Researcher: The target is the cytochrome c oxidase copper chaperone Cox17, from leotiomyceta: MSWLFGSSSDKAAPAPAEPQTKPAQTDKPKPCCVCKDEKTARDDCMLFSKSDDPAKECQSMIDQYKTCMAGFGFKV

The starting antibody Fv is: VH: QVQLVQSGAEVKKPGSSVKVSCKASGGSIGNHPVHWVRQAPGQGLEWMGIIIASYGIIYYNQRFKGRVTITADESTSTAYMELSSLRSEDTAVYYCARPANRRRGIFGVDVWGQGTLVTVSS VL: DIVMTQTPLSLSVTPGQPASISCRSSQSLLASSGNARLHWYLQKPGQSPQLLIYEISNRFSGVPDRFSGSGSGTDFTLKISRVEAEDVGVYYCMQLLFLSTTFGQGTKLEIK

Here is the predicted structure of the unmutated complex.
């Protein structure tokens, strides 16, 4: 379940976390690599919305993604 | 009644690229999912990717390993699929497809373009 | 990727007789919301695919009531109660889950 590209995410069974303790401990994560669950939720809602105004229907998921990204200093 | 009209058939040499266009008439394109699907002669349907242009949402089938690029121009209501490094096995009919509208719970695609034959031969 | 497996790959049916096509997914198609996202398409000779059944069991507009879909989890079935000559073509199941899409291999329906 790592089917996420395009505008920018994924998650659900984290993991092992990651591999073999690769020390991915950086002070500055990249936009592609944070908030993957929130992005996936937004994108899924937007794709499968039955509303003529998907952004309104998906507002909470859009806001959750924005809030998560803002916590890392990214504006979306 | 939205309709999808694709660009015409193309004959290409191996190693080149092709860019197929898909113009929506009778509707807009940017806030609807647009899928690209291909079908090799005598074979089944193969999904290539999806775009929702207004939201910057783009996903690809990883089998193409970065050879496919899907874009859209909302001002002309046209989606594009470009496939690079062509091989003979890329000979296929290429379709664009999208839902007619979202209120019916469209969970696949019910509006299909007419298809674009791309032939890759030396 | 989710693999969709159809059986049979070819089906030859006497007009008026029933037909049944199976589609099996490599993973459950149950979305987190509880709904499976499986659809059936028919591609008639020389035509683009057309939607028959969406969300397992809902007939798309204009599809005759002799077509029905059923299933759950990983096993899905399309049934035609009485096959007619206009039903010839290739039937595809398709999954659309987690922003990915996969088709089955197709089932060719012919009239004998």
């Amino acid at each position: 379940m790592s089917w996420l590209f395009g505008s920018s995410s994924d998650k659900a069974a984290p993991a092992p976390a990651e591999p073999q303790t690769k020390p991915a401990q950086t002070d500055k994560p990249k936009p592609c690599c944070v908030c993957k669950d929130e992005k996936t939720a937004r994108d899924d809602c937007m794709l499968f919305s039955k509303s003529d105004d998907p952004a309104k229907e998906c507002q909470s998921m859009i806001d959750q993604y924005k809030t998560c990204m803002a916590g890392f200093g990214f504006k979306v | 009644q939205v309709q999808l009209v694709q660009s015409g058939a193309e004959v290409k040499k191996p190693g080149s690229s092709v860019k197929v266009s898909c113009k929506a008439s009778g509707g807009s394109i940017g806030n609807h999912p647009v899928h690209w699907v291909r079908q090799a002669p005598g074979q089944g349907l193969e999904w290539m990717g999806i775009i929702i242009a207004s939201y910057g949402i783009i996903y690809y089938n990883q089998r193409f390993k970065g050879r496919v690029t899907i874009t859209a121009d909302e001002s002309t209501s046209t989606a594009y699929m470009e496939l690079s490094s062509l091989r003979s096995e890329d000979t296929a009919v290429y379709y664009c497809a999208r839902p007619a509208n979202r209120r019916r719970g469209i969970f696949g695609v019910d509006v299909w373009g007419q298809g674009t034959l791309v032939t890759v031969s030396s | 990727d989710i693999v969709m497996t159809q059986t049979p790959l070819s089906l030859s049916v006497t007009p008026g007789q029933p037909a049944s096509i199976s589609c099996r997914s490599s993973q459950s198609l149950l979305a987190s919301s509880g709904n499976a996202r499986l659809h059936w398409y028919l591609q008639k000779p020389g035509q683009s695919p057309q939607l028959l059944i969406y969300e397992i069991s809902n007939r798309f507009s204009g599809v005759p009531d002799r077509f029905s879909g059923s299933g759950s989890g990983t096993d899905f079935t399309l049934k035609i109660s009485r096959v007619e000559a206009e039903d010839v073509g290739v039937y595809y199941c398709m999954q659309l889950l987690f922003l990915s899409t996969t088709f089955g291999q197709g089932t060719k329906l012919e009239i004998k």

Modeller: Every structure and change in binding discussed here is a computed prediction, not a laboratory measurement.

Researcher: The first candidate is I to S at position H:58, numbering each chain sequentially, with H: for heavy, L: for light and no prefix for the target. The isoleucine has no stable target contact. Is the variant affinity-enhancing, affinity-reducing or neutral?

Modeller: Neutral, by prediction. Serine makes no stable contact either, so this CDR-H2 side chain probably contributes little. The starting design remains the parent, the best so far on which each candidate is built.

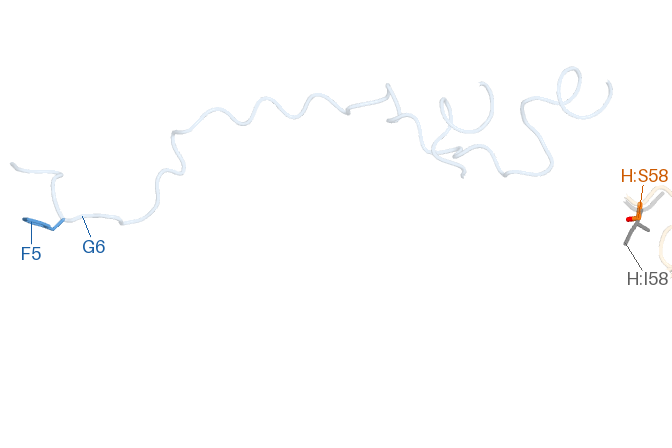
I to S at H:58, with the old side chain gray, the new one orange, and target F5 and G6 blue. The close-ups each come from a single predicted structure, whose polar contacts are dashed; the text follows the consensus of the predictions, so the two can differ.

Researcher: H:R104, in CDR-H3, also lacks a steady contact. Does R to D at position H:104 give better affinity than the parent has?

Modeller: No, predicted affinity is about equal, so the parent stays. The pose shifts and H:Y55 reaches target P54, but the aspartate itself finds no partner.

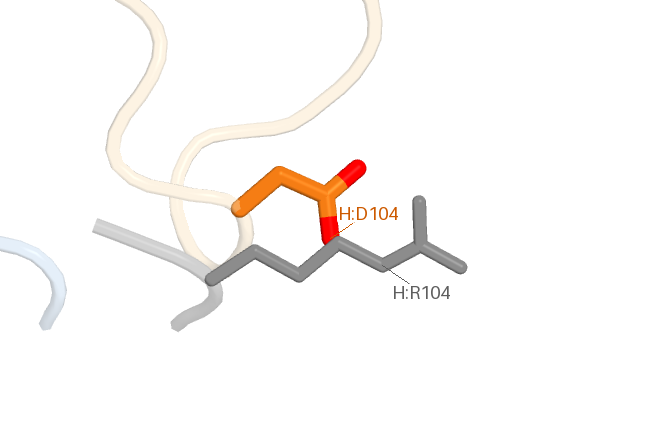
R to D at H:104, with no target residue close enough to draw.

Researcher: Take Y to F at position H:55, I to L at H:58 and F to N at L:98 together. H:Y55 rests against target M46, H:I58 has no partner, and L:F98 grazes target D44. Does the combination favour binding or disfavour it?

Modeller: Neither, the prediction suggests, and it is not kept. In a shifted pose, H:F55 lies against M46 and P54, H:L58 brushes S9 and D10, and L:N98 has no lasting contact. Retaining an aromatic ring at H:55 may be why that mutation is tolerated.

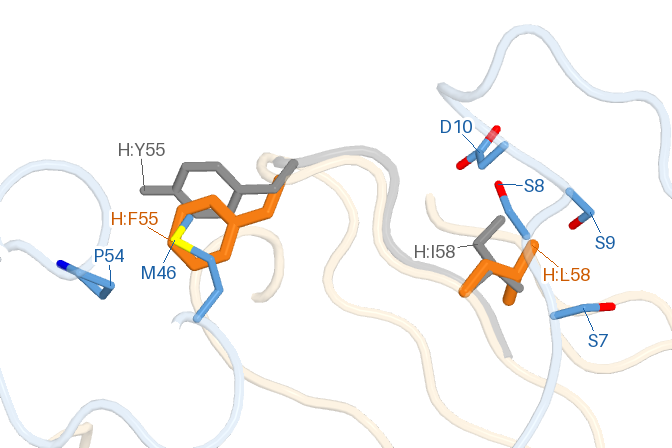
Y to F at H:55 and I to L at H:58, with the old binder laid onto the new pose, beside target S7 to D10, M46 and P54.

Researcher: Briefly, what does I to L at position H:58 do alone, given that the isoleucine holds nothing?

Modeller: It has no predicted effect on binding. The pose moves, but leucine, a similar hydrophobic residue, makes no steady contact. The parent is unchanged.

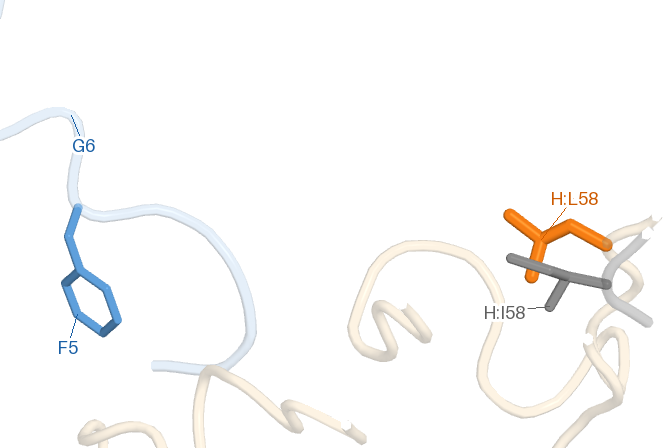
I to L at H:58, with target F5 and G6.

Researcher: Is complex formation favoured or disfavoured by F to N at position L:98 alone, replacing the ring that grazes target D44?

Modeller: Neither; modelled formation is unaffected, and the parent stays. The asparagine engages nothing, which suggests the ring's light touch is dispensable. A shift in pose brings H:I57 against target L47 and L:L99 against F48, without a net gain.

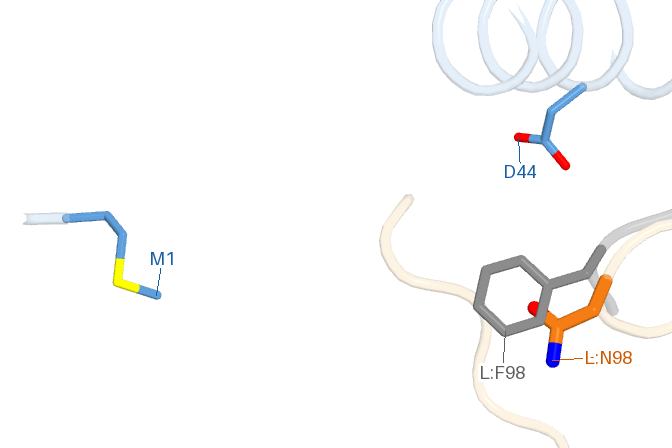
F to N at L:98, with target M1 and D44.

Researcher: L:L96 in CDR-L3 sits against target F48. I'm worried L to Y at position L:96 might wreck binding. Should I be?

Modeller: No, it seems to leave predicted binding alone, though it is not carried forward. The complex is too uncertain to say how the larger tyrosine fits.

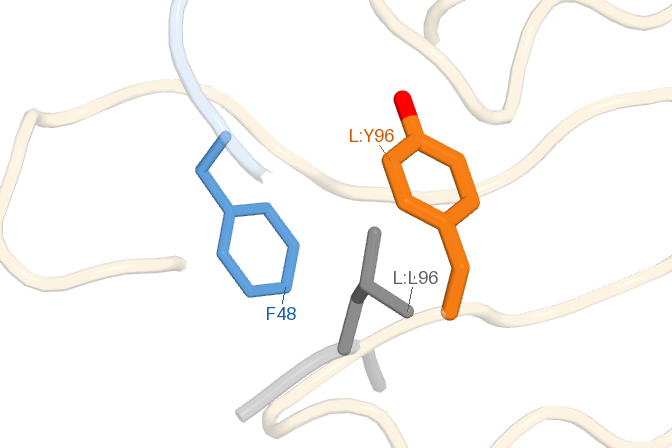
L to Y at L:96, with target F48.

Researcher: H:P33 in CDR-H1 leans on target L47. How would you classify P to H at position H:33?

Modeller: As neutral for predicted affinity, so proline stays. There is no reliable placement of this candidate on the target, and hence no contacts to explain the result.

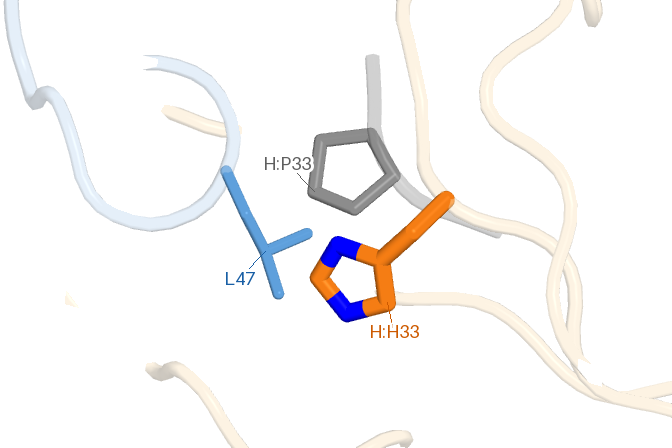
P to H at H:33, with target L47.

Researcher: Does I to Q at position H:58, replacing that unengaged isoleucine, give better affinity than the parent has?

Modeller: No, computed affinity is about equal, and the pose is uncertain. Serine, leucine and glutamine all make little difference, so the position appears fairly indifferent to size and polarity. The starting design is still the parent.

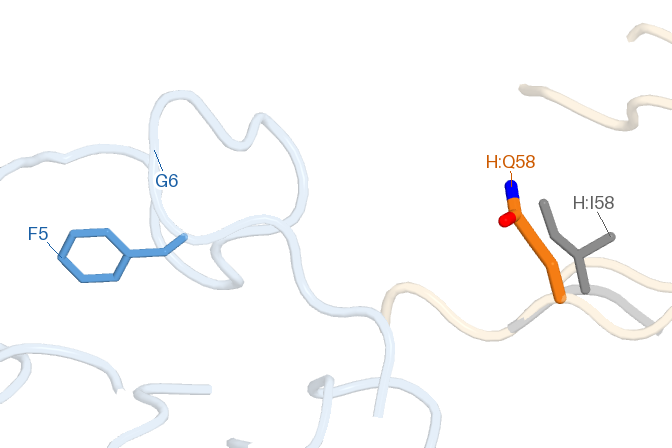
I to Q at H:58, with target F5 and G6.

Researcher: Consider P to R at position H:99, N to D at L:35 and F to Q at L:98. The proline and asparagine have no stable contacts, and the phenylalanine skims target D44. Does this favour binding or disfavour it?

Modeller: It favours predicted binding, and all three mutations enter the new parent. H:R99 in CDR-H3 hydrogen-bonds to the backbone of target S49 and S51, L:D35 in CDR-L1 lies against K50 and forms a salt bridge with it, and L:Q98 just reaches F48. Target S49 to S51 lie in a loop, where backbone carbonyls can be free to accept hydrogen bonds from arginine.

The pose also shifts. H:I52 meets target M46, while H:Y55 gains a backbone hydrogen bond with R42 and contact with I62. Lost are the H:R102 bond to the M46 backbone, the L:R37 salt bridge with D44 and the L:L99 contact with D43. A better hold on the loop plausibly explains the gain, but no single mutation can take the credit.

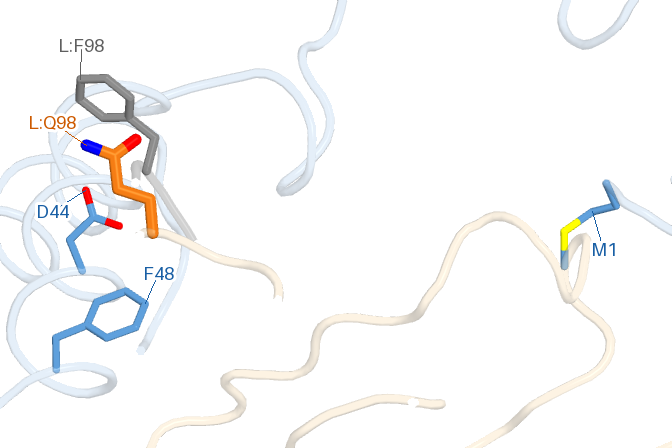
F to Q at L:98, with target M1, D44 and F48.

Researcher: Now Y to R at position H:55, R to S at H:103 and F to Y at H:107. Besides its backbone bond with target R42, H:Y55 nestles against M46, A55 and I62. H:R103 brushes D52, and H:F107 covers F48 and K50. Briefly, what happens to binding?

Modeller: It is predicted to be severely impaired, so the parent stays. No dependable pose emerges. Putting a charge against the hydrophobic patch around M46 could be costly, but the three effects cannot be separated.

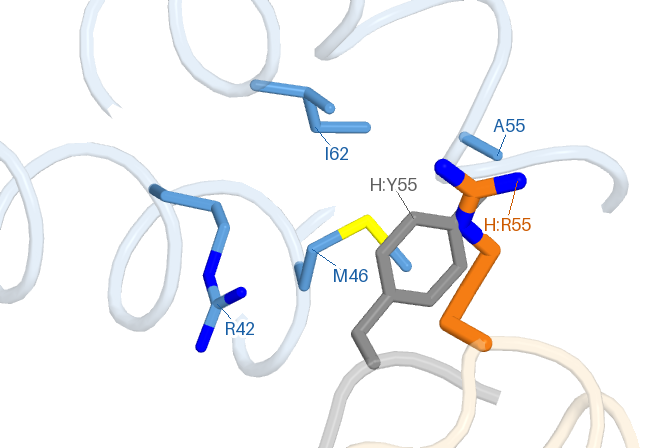
Y to R at H:55, with target R42, M46, A55 and I62.

Researcher: H:R99 bonds to the backbone of target S49 and S51. Is complex formation favoured or disfavoured by R to D at position H:99?

Modeller: Neither, as modelled, and arginine is retained. Aspartate loses those bonds, but H:R102 regains its hydrogen bond to the backbone of target M46, which may compensate in this parent.

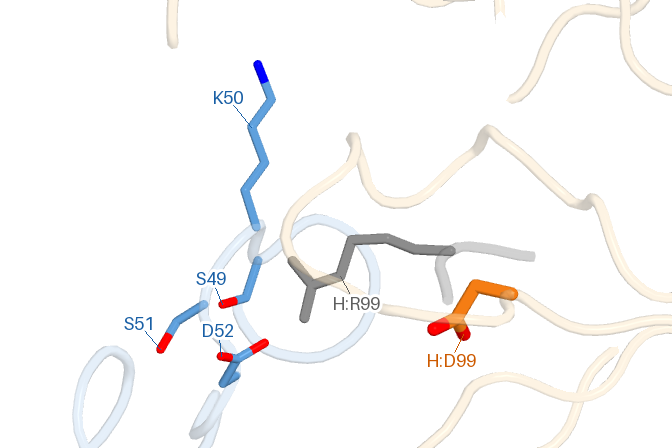
R to D at H:99, with target S49, K50, S51 and D52.

Researcher: Another candidate combines Y to F at position H:55, G to A at H:56 and Y to V at H:59. H:Y55 contacts target R42, M46, A55 and I62, and H:G56 has no partner. H:Y59 hydrogen-bonds to D43 and rests on D43 and L47. Should I worry about binding?

Modeller: Yes, it is predicted to worsen, and the candidate is dropped. Its pose is unresolved. Valine cannot supply the hydrogen bond or reach of H:Y59, and alanine may restrict a turn that glycine allows. Phenylalanine at H:55 is tolerated in the earlier combination, but that has a different parent, so any of the three could contribute.

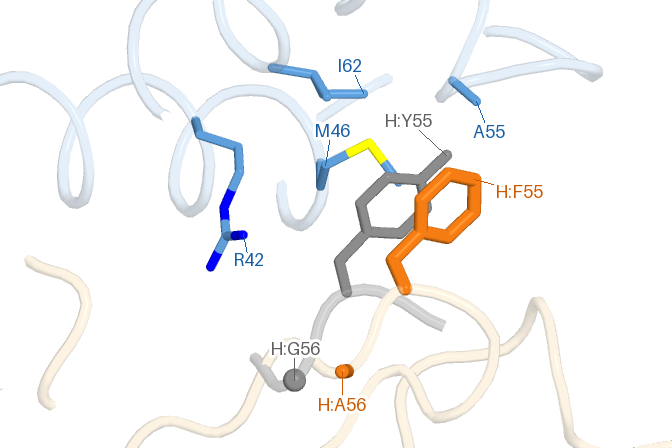
Y to F at H:55 and G to A at H:56, with target R42, M46, A55 and I62.

Researcher: L:L97 makes only glancing contact with target F48. Classify L to M at position L:97: enhancing, reducing or neutral?

Modeller: Neutral for expected affinity, leaving the parent as it is. Methionine has no steady contact, so that glancing touch probably matters little.

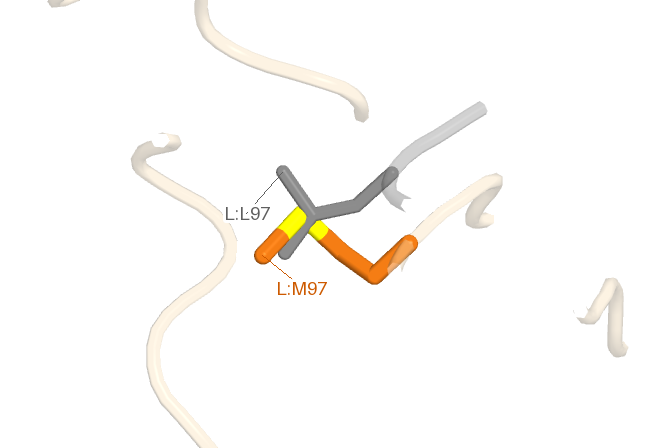
L to M at L:97, with no target residue near enough to show.

Researcher: In the present parent, H:R104 lightly touches target D52. Does R to D at position H:104 give better affinity here?

Modeller: Yes, far better predicted affinity, and this becomes the parent. The contacts do not explain it: aspartate has no stable target partner, and H:R99 loses its bond to the S49 backbone. One possibility is that a negative charge steadies a CDR-H3 crowded with arginines at H:99, H:102 and H:103. The starting design has a different pose and lacks H:R99, which might be why the same mutation is neutral there.

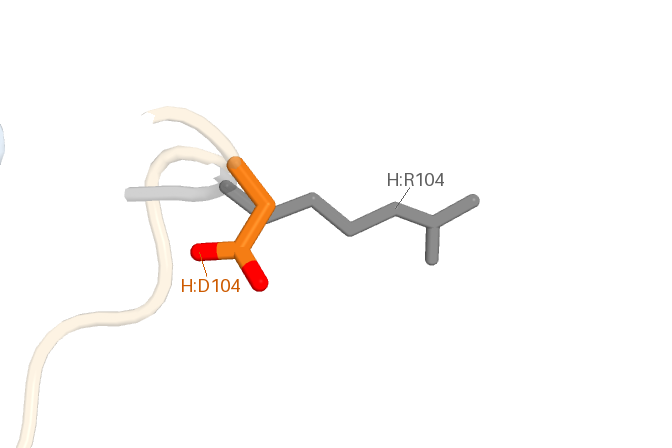
R to D at H:104, with no target residue within drawing range.

Researcher: With H:D104 in place, H:R99 bonds to the backbone of target S51. Does R to D at position H:99 now favour binding or disfavour it?

Modeller: It strongly disfavours predicted binding, so arginine stays. Aspartate makes no lasting contact, and the pose shifts. H:H32 comes away from target P54, and H:Y55 loses both its backbone bond with R42 and its contact with I62. Since this mutation is neutral alongside H:R104, the loop may accept an aspartate at either position but not at both.

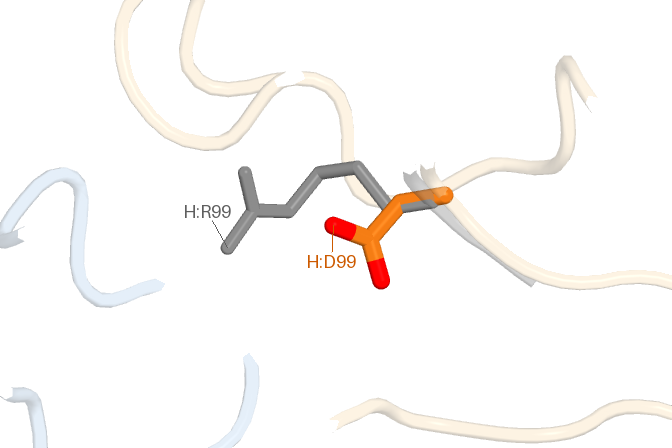
R to D at H:99, with the old binder laid onto the new pose and no target residue close enough to draw.

Researcher: In this parent H:R103 lies against target D52 and forms a salt bridge with it. Briefly: R to L at position H:103 and binding?

Modeller: It greatly impairs modelled binding and is not kept. Leucine only grazes D52 and cannot pair with its charge. Losing the salt bridge is the likely cost, and the return of the H:R99 bond to the S49 backbone does not make up for it.

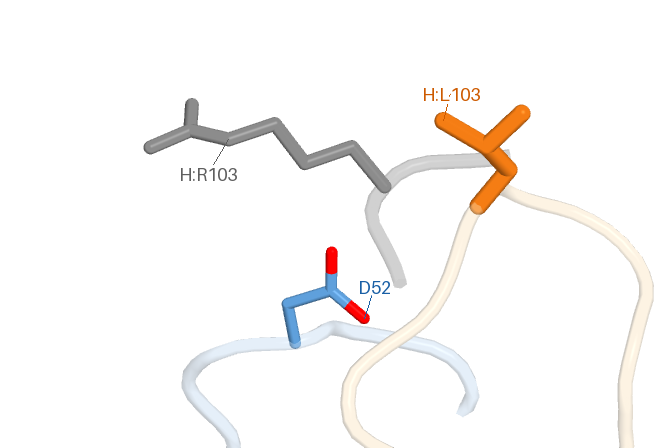
R to L at H:103, with target D52.

Researcher: L:T101 in CDR-L3 has no stable target contact. Is complex formation favoured or disfavoured by T to I at position L:101?

Modeller: Favoured, by prediction, and the candidate becomes the parent. Isoleucine settles against target F48, and a larger, nonpolar side chain probably suits that ring better than threonine does. L:R37 also gains a hydrogen bond to the F48 backbone and L:D35 closes against K50, while H:Y59 loses a hydrogen bond to K39.

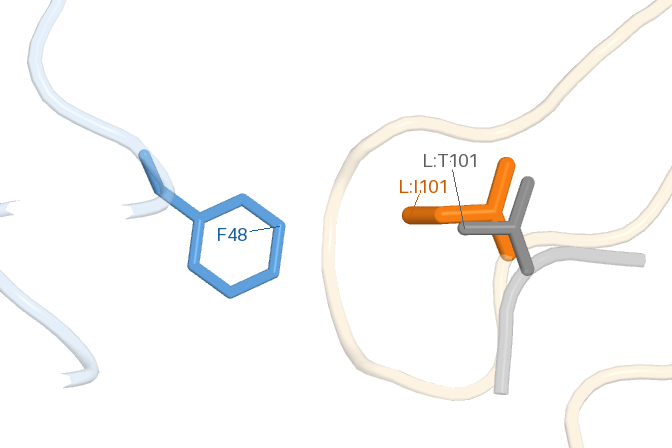
T to I at L:101, with target F48.

Researcher: Which design is best overall?

Modeller: That one, with predicted binding far better than the starting design's. It carries P to R at H:99, R to D at H:104, N to D at L:35, F to Q at L:98 and T to I at L:101, and its interface is modelled with confidence.

Its sequence is: VH: QVQLVQSGAEVKKPGSSVKVSCKASGGSIGNHPVHWVRQAPGQGLEWMGIIIASYGIIYYNQRFKGRVTITADESTSTAYMELSSLRSEDTAVYYCARRANRRDGIFGVDVWGQGTLVTVSS VL: DIVMTQTPLSLSVTPGQPASISCRSSQSLLASSGDARLHWYLQKPGQSPQLLIYEISNRFSGVPDRFSGSGSGTDFTLKISRVEAEDVGVYYCMQLLQLSITFGQGTKLEIK

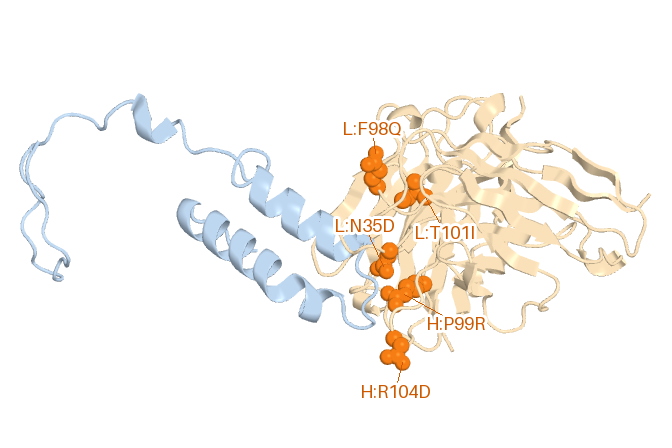
The whole final complex, with the target pale blue, the binder pale orange and side chains that differ from the start as orange spheres.

Researcher: What does this target want from a binder?

Modeller: The predictions favour hydrophobic and aromatic side chains over the target's helical M46, L47 and F48. H:P33, H:I50, H:I52 and H:I57 gather around L47, H:Y55 covers M46, A55 and I62, and L:L99 and L:I101 meet F48. Tyrosine at H:59 adds a hydrogen bond to D43.

At the adjoining target loop, they favour polar and charged partners: arginine at H:99 for the backbone of S49 to S51, and acidic L:D35 and L:E55 for K50, with H:F107 alongside. They also favour aspartate at H:104 in the company of H:R99, and arginine at H:103, although neither has a steady target contact in the final complex, where H:H32 engages D52.

They argue against aspartate at both H:99 and H:104, leucine at H:103, and the combinations that replace H:Y55 along with H:G56 and H:Y59 or with H:R103 and H:F107. Single mutations at H:58, L:97 and L:98 show no predicted benefit, though H:99 and H:104 show that a neutral result in one parent need not hold in another.